Client: The site on this cyanobacterial polymerase nucleotidyl transferase domain-containing protein mixes greasy leucines with polar loops and acidic side chains. How can a nanobody cover the first while satisfying the rest?

Target: MPPSLHKGGHKVHTPHTEQIRSDLVSAAPPSSIRERLAALRPDVLELAHRHGASNLRVYGSIATGLEHESSDLDLLVDLSPEHSLLGVISLRQDLEDLLGCSVDVTEETSLHPLIRDEILGQAVVL

Starting nanobody: QVQLVESGGGLVQAGGSLRLSCAASRSIDSIRYMGWYRQAPGKQRELVADINSAGSAGYADSVKGRFTIARDNAKNTAYLQMNSLKPEDTAVYYCNADLGRGYYVPLWGQGTQVTVSS

Predicted starting complex, target first:
Amino acid sequence: MPPSLHKGGHKVHTPHTEQIRSDLVSAAPPSSIRERLAALRPDVLELAHRHGASNLRVYGSIATGLEHESSDLDLLVDLSPEHSLLGVISLRQDLEDLLGCSVDVTEETSLHPLIRDEILGQAVVL
Amino acid sequence: QVQLVESGGGLVQAGGSLRLSCAASRSIDSIRYMGWYRQAPGKQRELVADINSAGSAGYADSVKGRFTIARDNAKNTAYLQMNSLKPEDTAVYYCNADLGRGYYVPLWGQGTQVTVSS
């Protein structure tokens, strides 16, 4: 997901009109992945903690501002040496249930050497 | 391109044991996880055991205490010791090597049949 478009900042939290609107309460627009991630950030971090994951960072289209409604959330995490793939799959599934989008969970040391520097350079701390 | 070769399947009576082996045809960068999935007729493929590069293992609840996975990192080979086999363990067992993000495709073996008769 190479070129970063760090100037996609208009995709962040919408104004408070979604919370109190006398004329639009029944038709609030669906939230974007970025908005859901921001709103649910404490739950995401707690869920990751329960699974032994820390230092959560976002990369890929969400980090570069190139996301669309079918985009994956790409997460880079630190995992203890005692982790298992079953545990990572369970974390991914729980995050997908929470966020309503596809989630990929990866460690820095599991990145192919050819893409590692690029991904680390674009990654944004959650 | 790496190929995975499984061996050790077969027919065994309930309560018996089998040992599966999975060897990668050649070494590539580090293999992050090696694991065993199984698929019984009419069911989805499920991960039953995995072992990471540090030697830490995970097990599905259905096999915990009965199956043991081991990894020889120098040979990129995983072993699955299956004890106290039950008819419910009957399935094709597939070895998998998870190489990490940015690699070409997940690596799967052809599968080896394990049949546990009552």

Consultant: It needs nonpolar contact, plus partners for the polar groups it buries. All structures and binding effects here are computed, not measured. Numbering runs sequentially along each chain, without an antibody scheme, and substitutions are always in the binder.

Client: The first step is Ser56Gly + Gly58Asp + Arg101Lys + Gly102Phe. Ser56 hydrogen-bonds to the target's Glu82 backbone, and both glycines only graze the target. Arg101, in CDR3, forms salt bridges with target Asp74 and Asp104. What affinity change is expected?

Consultant: None to speak of, so the starting design stays. Asp58 bonds to target Ser84, and Phe102 meets target Tyr59, Leu111, Ile115 and Ile119. But Gly56 loses its contact and Lys101 keeps only the Asp104 bridge, so gains and losses may cancel.

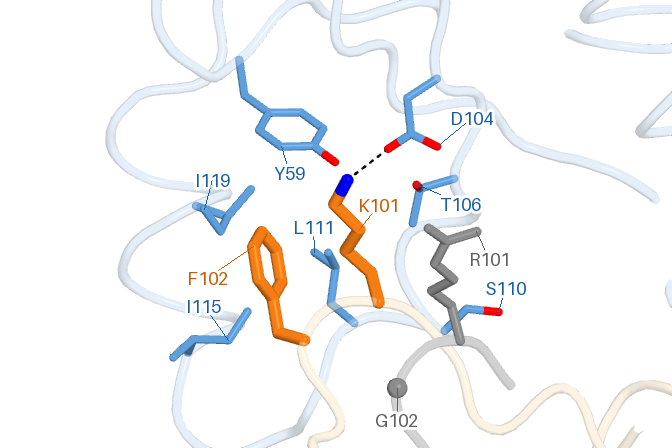
Arg101Lys + Gly102Phe, with old side chains gray, new ones orange and target residues, including Tyr59, Asp104 and Ile115, blue. These views use one predicted model apiece and draw its polar contacts as dashes; only those that persist from model to model count as bonds in the text.

Client: Next is Asp29Ser + Arg32Tyr + Ala54Thr + Arg101Lys. In CDR1, Asp29 has no steady partner and Arg32 rests on target Ser110, while Ala54 brushes target Pro81. Is this beneficial?

Consultant: No, it is predicted to be highly detrimental, and no reliable pose emerges. Lys101 is tolerated in the first step, which casts suspicion on the other three.

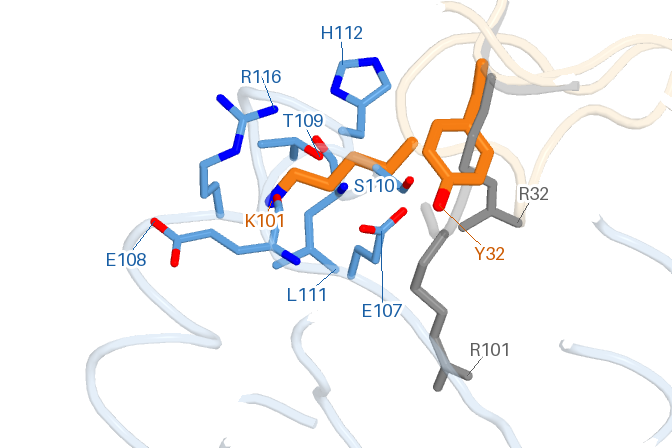
Arg101Lys + Arg32Tyr overlaid on the earlier pose, near target Glu107, Ser110 and His112.

Client: Tyr33, in CDR1, hydrogen-bonds to target His83 and lies against Leu85, and Tyr103 contacts target His112. Should Tyr33Trp + Ser56Phe + Gly58Glu + Tyr103Thr go into affinity maturation?

Consultant: No, it seems to undermine predicted binding severely, leaving the pose uncertain. Larger side chains may crowd the target loop around His83, but no single substitution can be blamed.

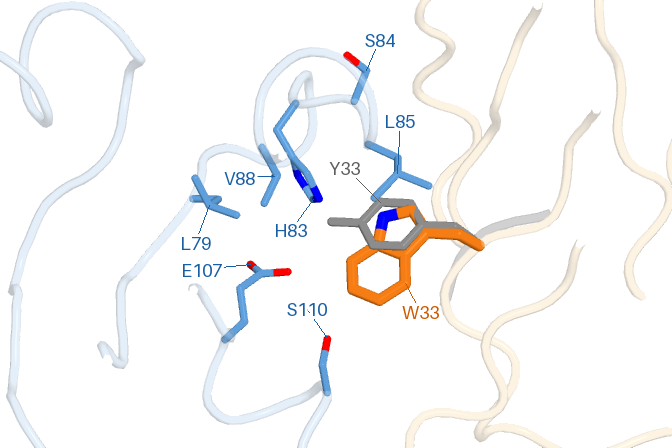
Tyr33Trp overlaid on the earlier pose, beside target His83 and Leu85.

Client: Asp50, in CDR2, touches target Ser84 and hydrogen-bonds to the backbone of Leu85 and Leu86. Is Asp50Leu affinity-enhancing or affinity-reducing?

Consultant: It is expected to be sharply reducing, with no dependable pose. Those target leucines begin a helix, where backbone NH groups lack partners. Aspartate probably caps them, whereas leucine would bury them unsatisfied, however well it seems to match its greasy neighbours.

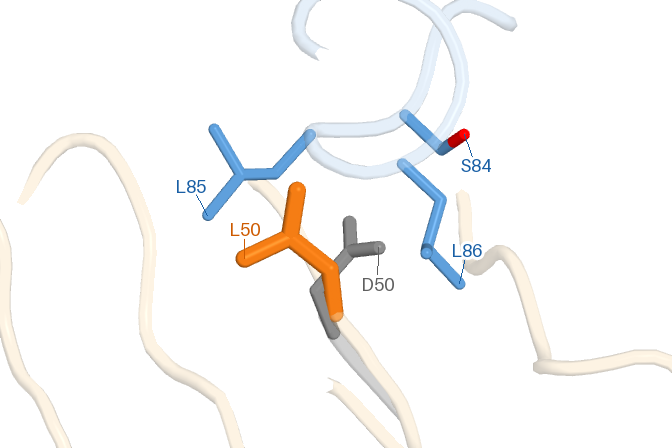
Asp50Leu overlaid on the earlier pose, beside target Ser84, Leu85 and Leu86.

Client: Does Tyr33Lys, replacing the ring against target His83 and Leu85, weaken binding?

Consultant: Yes, greatly, in the prediction, and the binder finds no convincing placement. A flexible, charged chain probably substitutes poorly for a flat ring beside leucine.

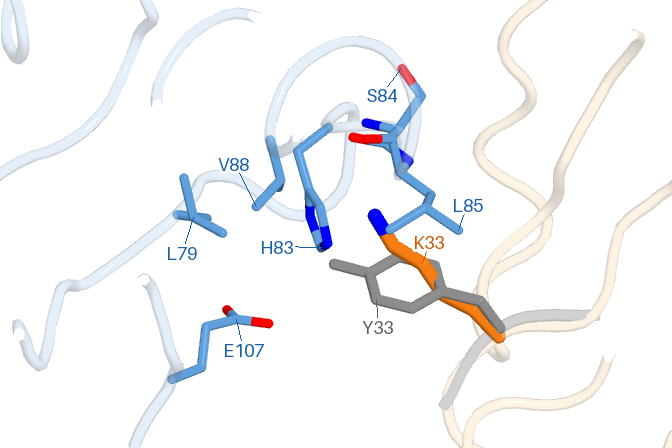
Tyr33Lys overlaid on the earlier pose, near target His83, Leu85 and Glu107.

Client: Tyr33His + Asp50Ile + Gly58Arg + Tyr59Phe alters both contacts with target Leu85, plus two CDR2 residues that skim Leu86. What affinity change is expected?

Consultant: A large decrease, without a trustworthy pose. Isoleucine cannot cap a helix either, which might suffice, though the substitutions are not separated.

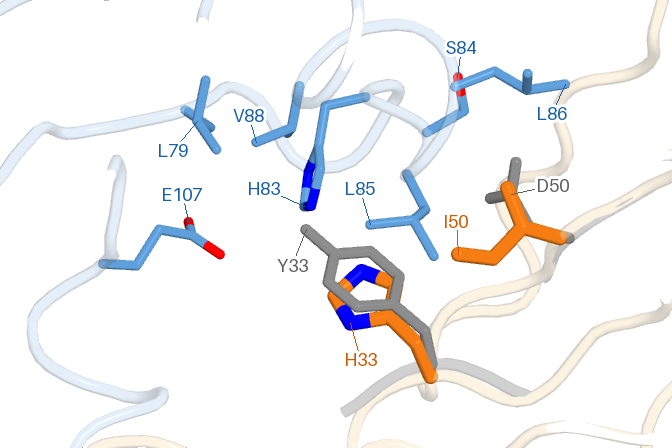
Tyr33His + Asp50Ile overlaid on the earlier pose, beside target His83, Leu85 and Leu86.

Client: Besides its salt bridges, Arg101 lies against target Tyr59 and Leu111 and makes backbone bonds with Ser110 and His112. Can Arg101Pro be regarded as beneficial?

Consultant: No, it is predicted to be inconsequential, and is not kept. Pro101 settles against target Thr109 and Ser110, while Tyr103 leaves target His112. Arginine's many contacts apparently yield little net benefit, perhaps because ordering a long side chain and stripping its water are costly.

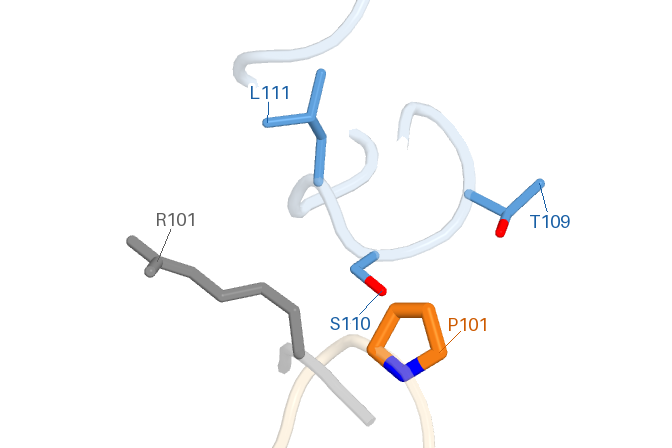
Arg101Pro with the old binder overlaid on the new pose, near target Thr109, Ser110 and Leu111.

Client: Should Tyr33Asn, putting a small amide where the ring meets target His83 and Leu85, go into maturation?

Consultant: No, modelled binding suffers badly and the pose is unresolved. Asparagine can hydrogen-bond, but probably lacks tyrosine's reach and packing surface.

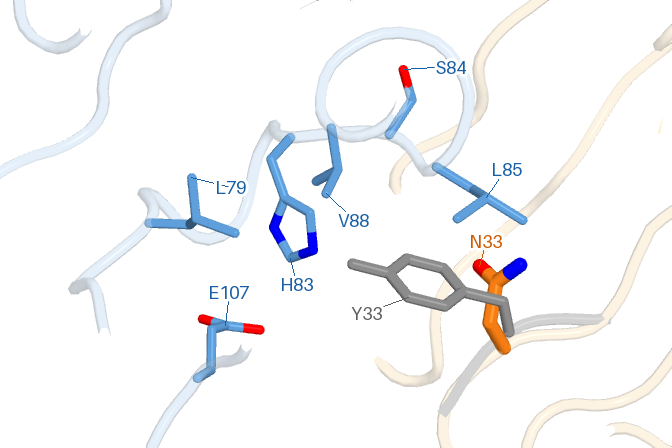
Tyr33Asn overlaid on the earlier pose, beside target His83 and Leu85.

Client: Is Arg101Asn, removing the charge that pairs with target Asp74 and Asp104, enhancing or reducing?

Consultant: It is expected to be enhancing, and becomes the best design so far. Asn101 only grazes target Thr109, while Tyr103 now rests on target Pro113 and Arg32 pairs with target Glu107. Asparagine's own contacts don't explain the gain; CDR3 may simply settle more comfortably.

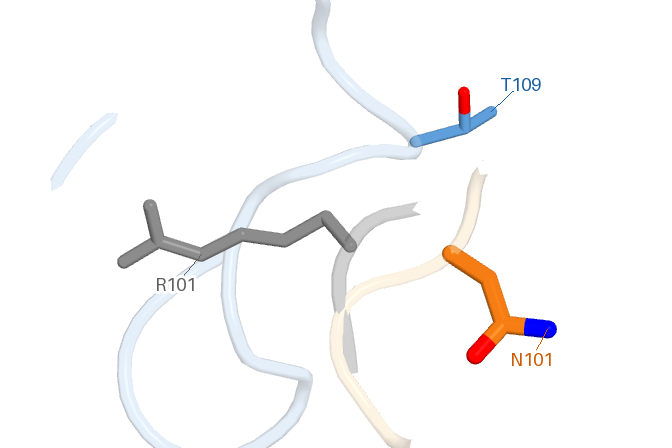
Arg101Asn with the old binder overlaid on the new pose, near target Thr109.

Client: On that design, try Arg32Trp + Asn52Asp + Gly100Lys + Asn101Gly. Arg32 has that salt bridge, Asn52 bonds to the backbone of target Pro81 and His83, and the other two skim target Thr109. Does this weaken binding?

Consultant: Yes, the predicted loss is large, with no credible pose. Tryptophan cannot form the bridge, and aspartate cannot donate hydrogen bonds to backbone carbonyls as asparagine can. Either might contribute.

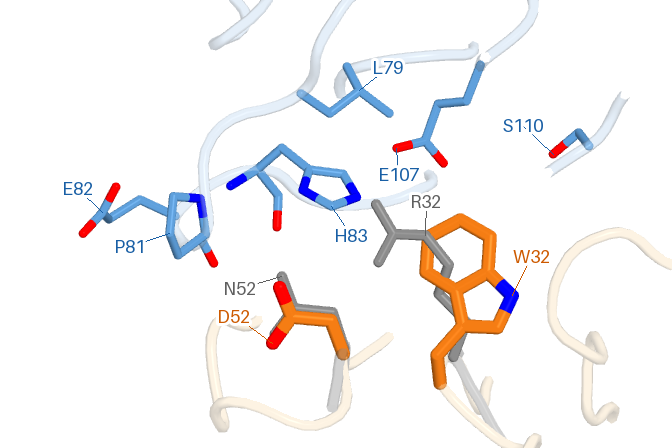
Asn52Asp + Arg32Trp overlaid on the earlier pose, near target Pro81, His83 and Glu107.

Client: Arg32Glu + Asp50Asn + Tyr59Phe + Gly102Pro changes the partners of target Glu107 and the helix start, plus light contacts with target Leu86 and Ser110. What affinity change is expected?

Consultant: A steep decrease, and the pose is undetermined. Glu32 could repel target Glu107, and neutral Asn50 may cap the helix less well, but neither is tested alone.

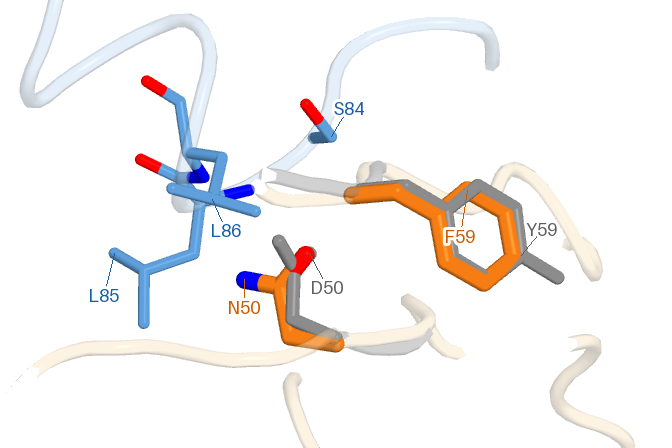
Asp50Asn + Tyr59Phe overlaid on the earlier pose, beside target Ser84, Leu85 and Leu86.

Client: Is Arg32Ser + Tyr33Leu + Asp50His + Asn101Asp beneficial? The old residues touch target Glu107, His83, Leu85 and, faintly, Thr109, respectively.

Consultant: No, it is computed to be very detrimental, with no settled pose. The salt bridge, ring and presumed cap all go together, so their shares are unknown.

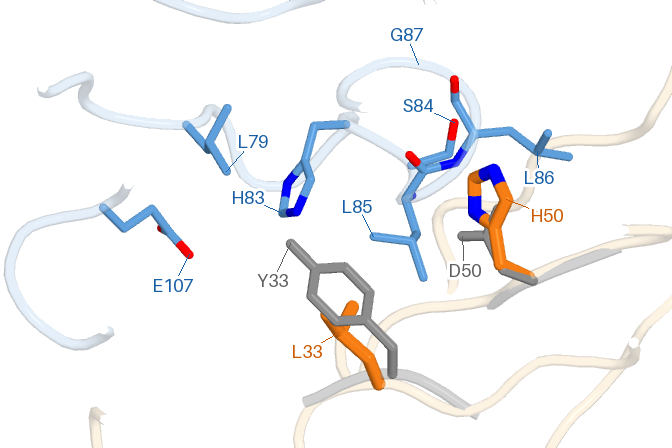
Tyr33Leu + Asp50His overlaid on the earlier pose, beside target His83, Leu85 and Leu86.

Client: Should Ser56Gly + Gly58Thr + Tyr59Phe + Asn101Arg go into maturation? Ser56 bonds to target Glu82, and the others lightly touch target Ser84, Leu86 or Thr109.

Consultant: No, it seems to erode predicted binding drastically, and no firm pose appears. Arg101 undoes the earlier gain, yet the starting design holds a pose with it. Branched Thr58 might crowd the target, but the contacts leave this result unexplained.

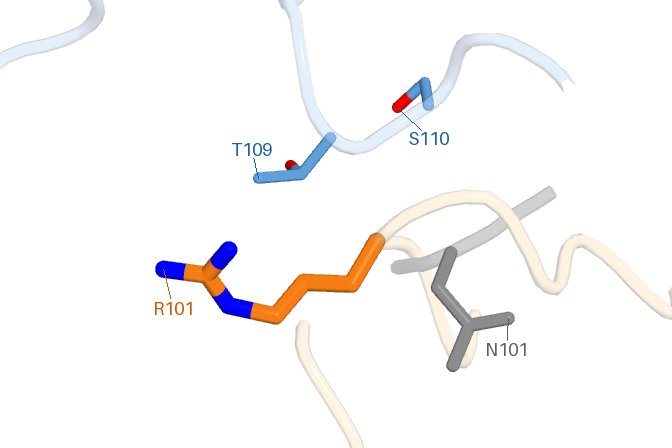
Asn101Arg overlaid on the earlier pose, near target Thr109 and Ser110.

Client: Is Asp50Ser + Gly58Pro + Gly100Arg + Tyr103Pro enhancing or reducing? Asp50 holds the target's helix start, the glycines make glancing contacts, and Tyr103 lies on target Pro113.

Consultant: It is expected to be strongly reducing, with no believable pose. Serine lacks aspartate's charge and reach, and the prolines could distort their loops, so several causes are plausible.

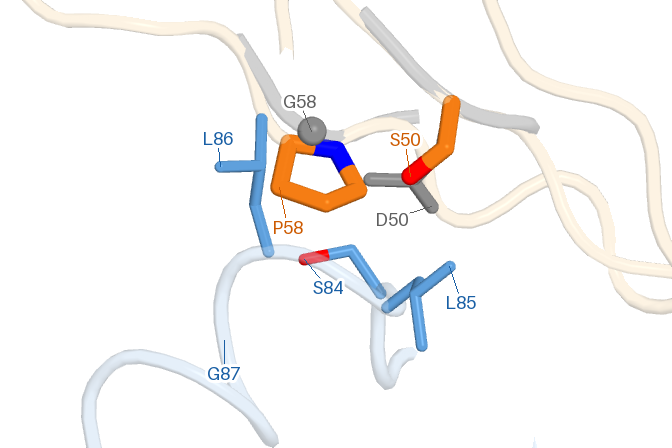
Asp50Ser + Gly58Pro overlaid on the earlier pose, beside target Ser84, Leu85 and Leu86.

Client: Does Ser56Gly + Asp98Ile + Gly100Ala + Tyr103Gly weaken binding? Ser56 bonds to target Glu82. In CDR3, Asp98 has no steady partner, Gly100 skims target Thr109 and Ser110, and Tyr103 touches target Pro113.

Consultant: No, it is predicted to strengthen it, and all four are kept. Ile98 reaches target Leu85, and Gly103 makes a backbone bond with target Ser110, while Gly56 and Ala100 touch only lightly. Asn52 gains contact with target His83, and Ala54 with Pro81. Covering leucine with a nonpolar side chain and letting CDR3 lie closer may both help, but the credit belongs to the set.

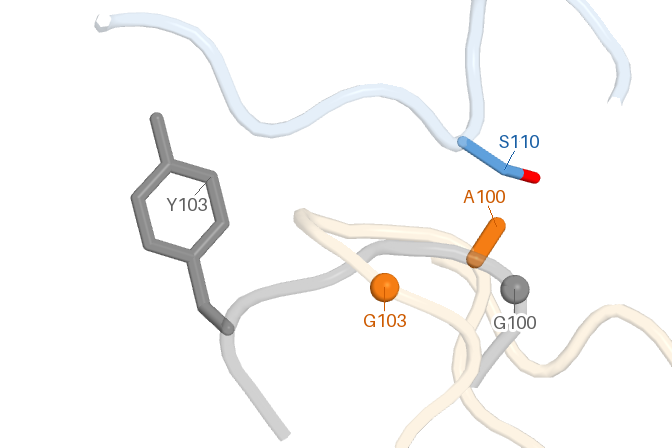
Tyr103Gly + Gly100Ala with the old binder overlaid on the new pose, near target Ser110.

Client: Which design is best overall?

Consultant: The one carrying Ser56Gly + Asp98Ile + Gly100Ala + Arg101Asn + Tyr103Gly. Its predicted binding is far better than the start's, and its interface is modelled with confidence.

Final nanobody: QVQLVESGGGLVQAGGSLRLSCAASRSIDSIRYMGWYRQAPGKQRELVADINSAGGAGYADSVKGRFTIARDNAKNTAYLQMNSLKPEDTAVYYCNAILANGGYVPLWGQGTQVTVSS

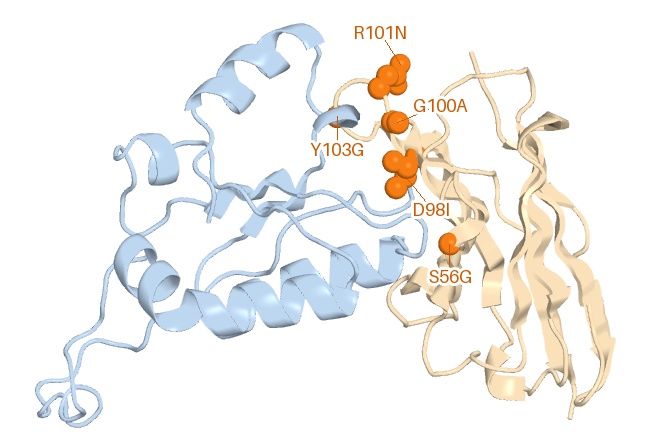
The whole final complex, target pale blue and binder pale orange, with side chains that differ from the start as orange spheres.

Client: So what does this target want from a binder?

Consultant: The predictions favor a binder centred on the target's stretch from Pro81 to Leu86. Binder Asp50 accepts hydrogen bonds at the helix start, Tyr33 supplies a ring and hydroxyl against His83 and Leu85, and Asn52 bonds to the loop backbone. Nonpolar binder residues Leu47 and Ile98 cover Leu85. Alongside, binder Arg32 pairs with target Glu107, Tyr104 bonds to Glu107 and Ser110, and a compact CDR3 brings its backbone to Ser110.

The clearest things to avoid are leucine at binder position 50 and lysine or asparagine at 33. Every other replacement at those positions, and at 32, also fares badly, though only in combinations. At 101, the predictions favor small, neutral asparagine over arginine, despite the salt bridges given up.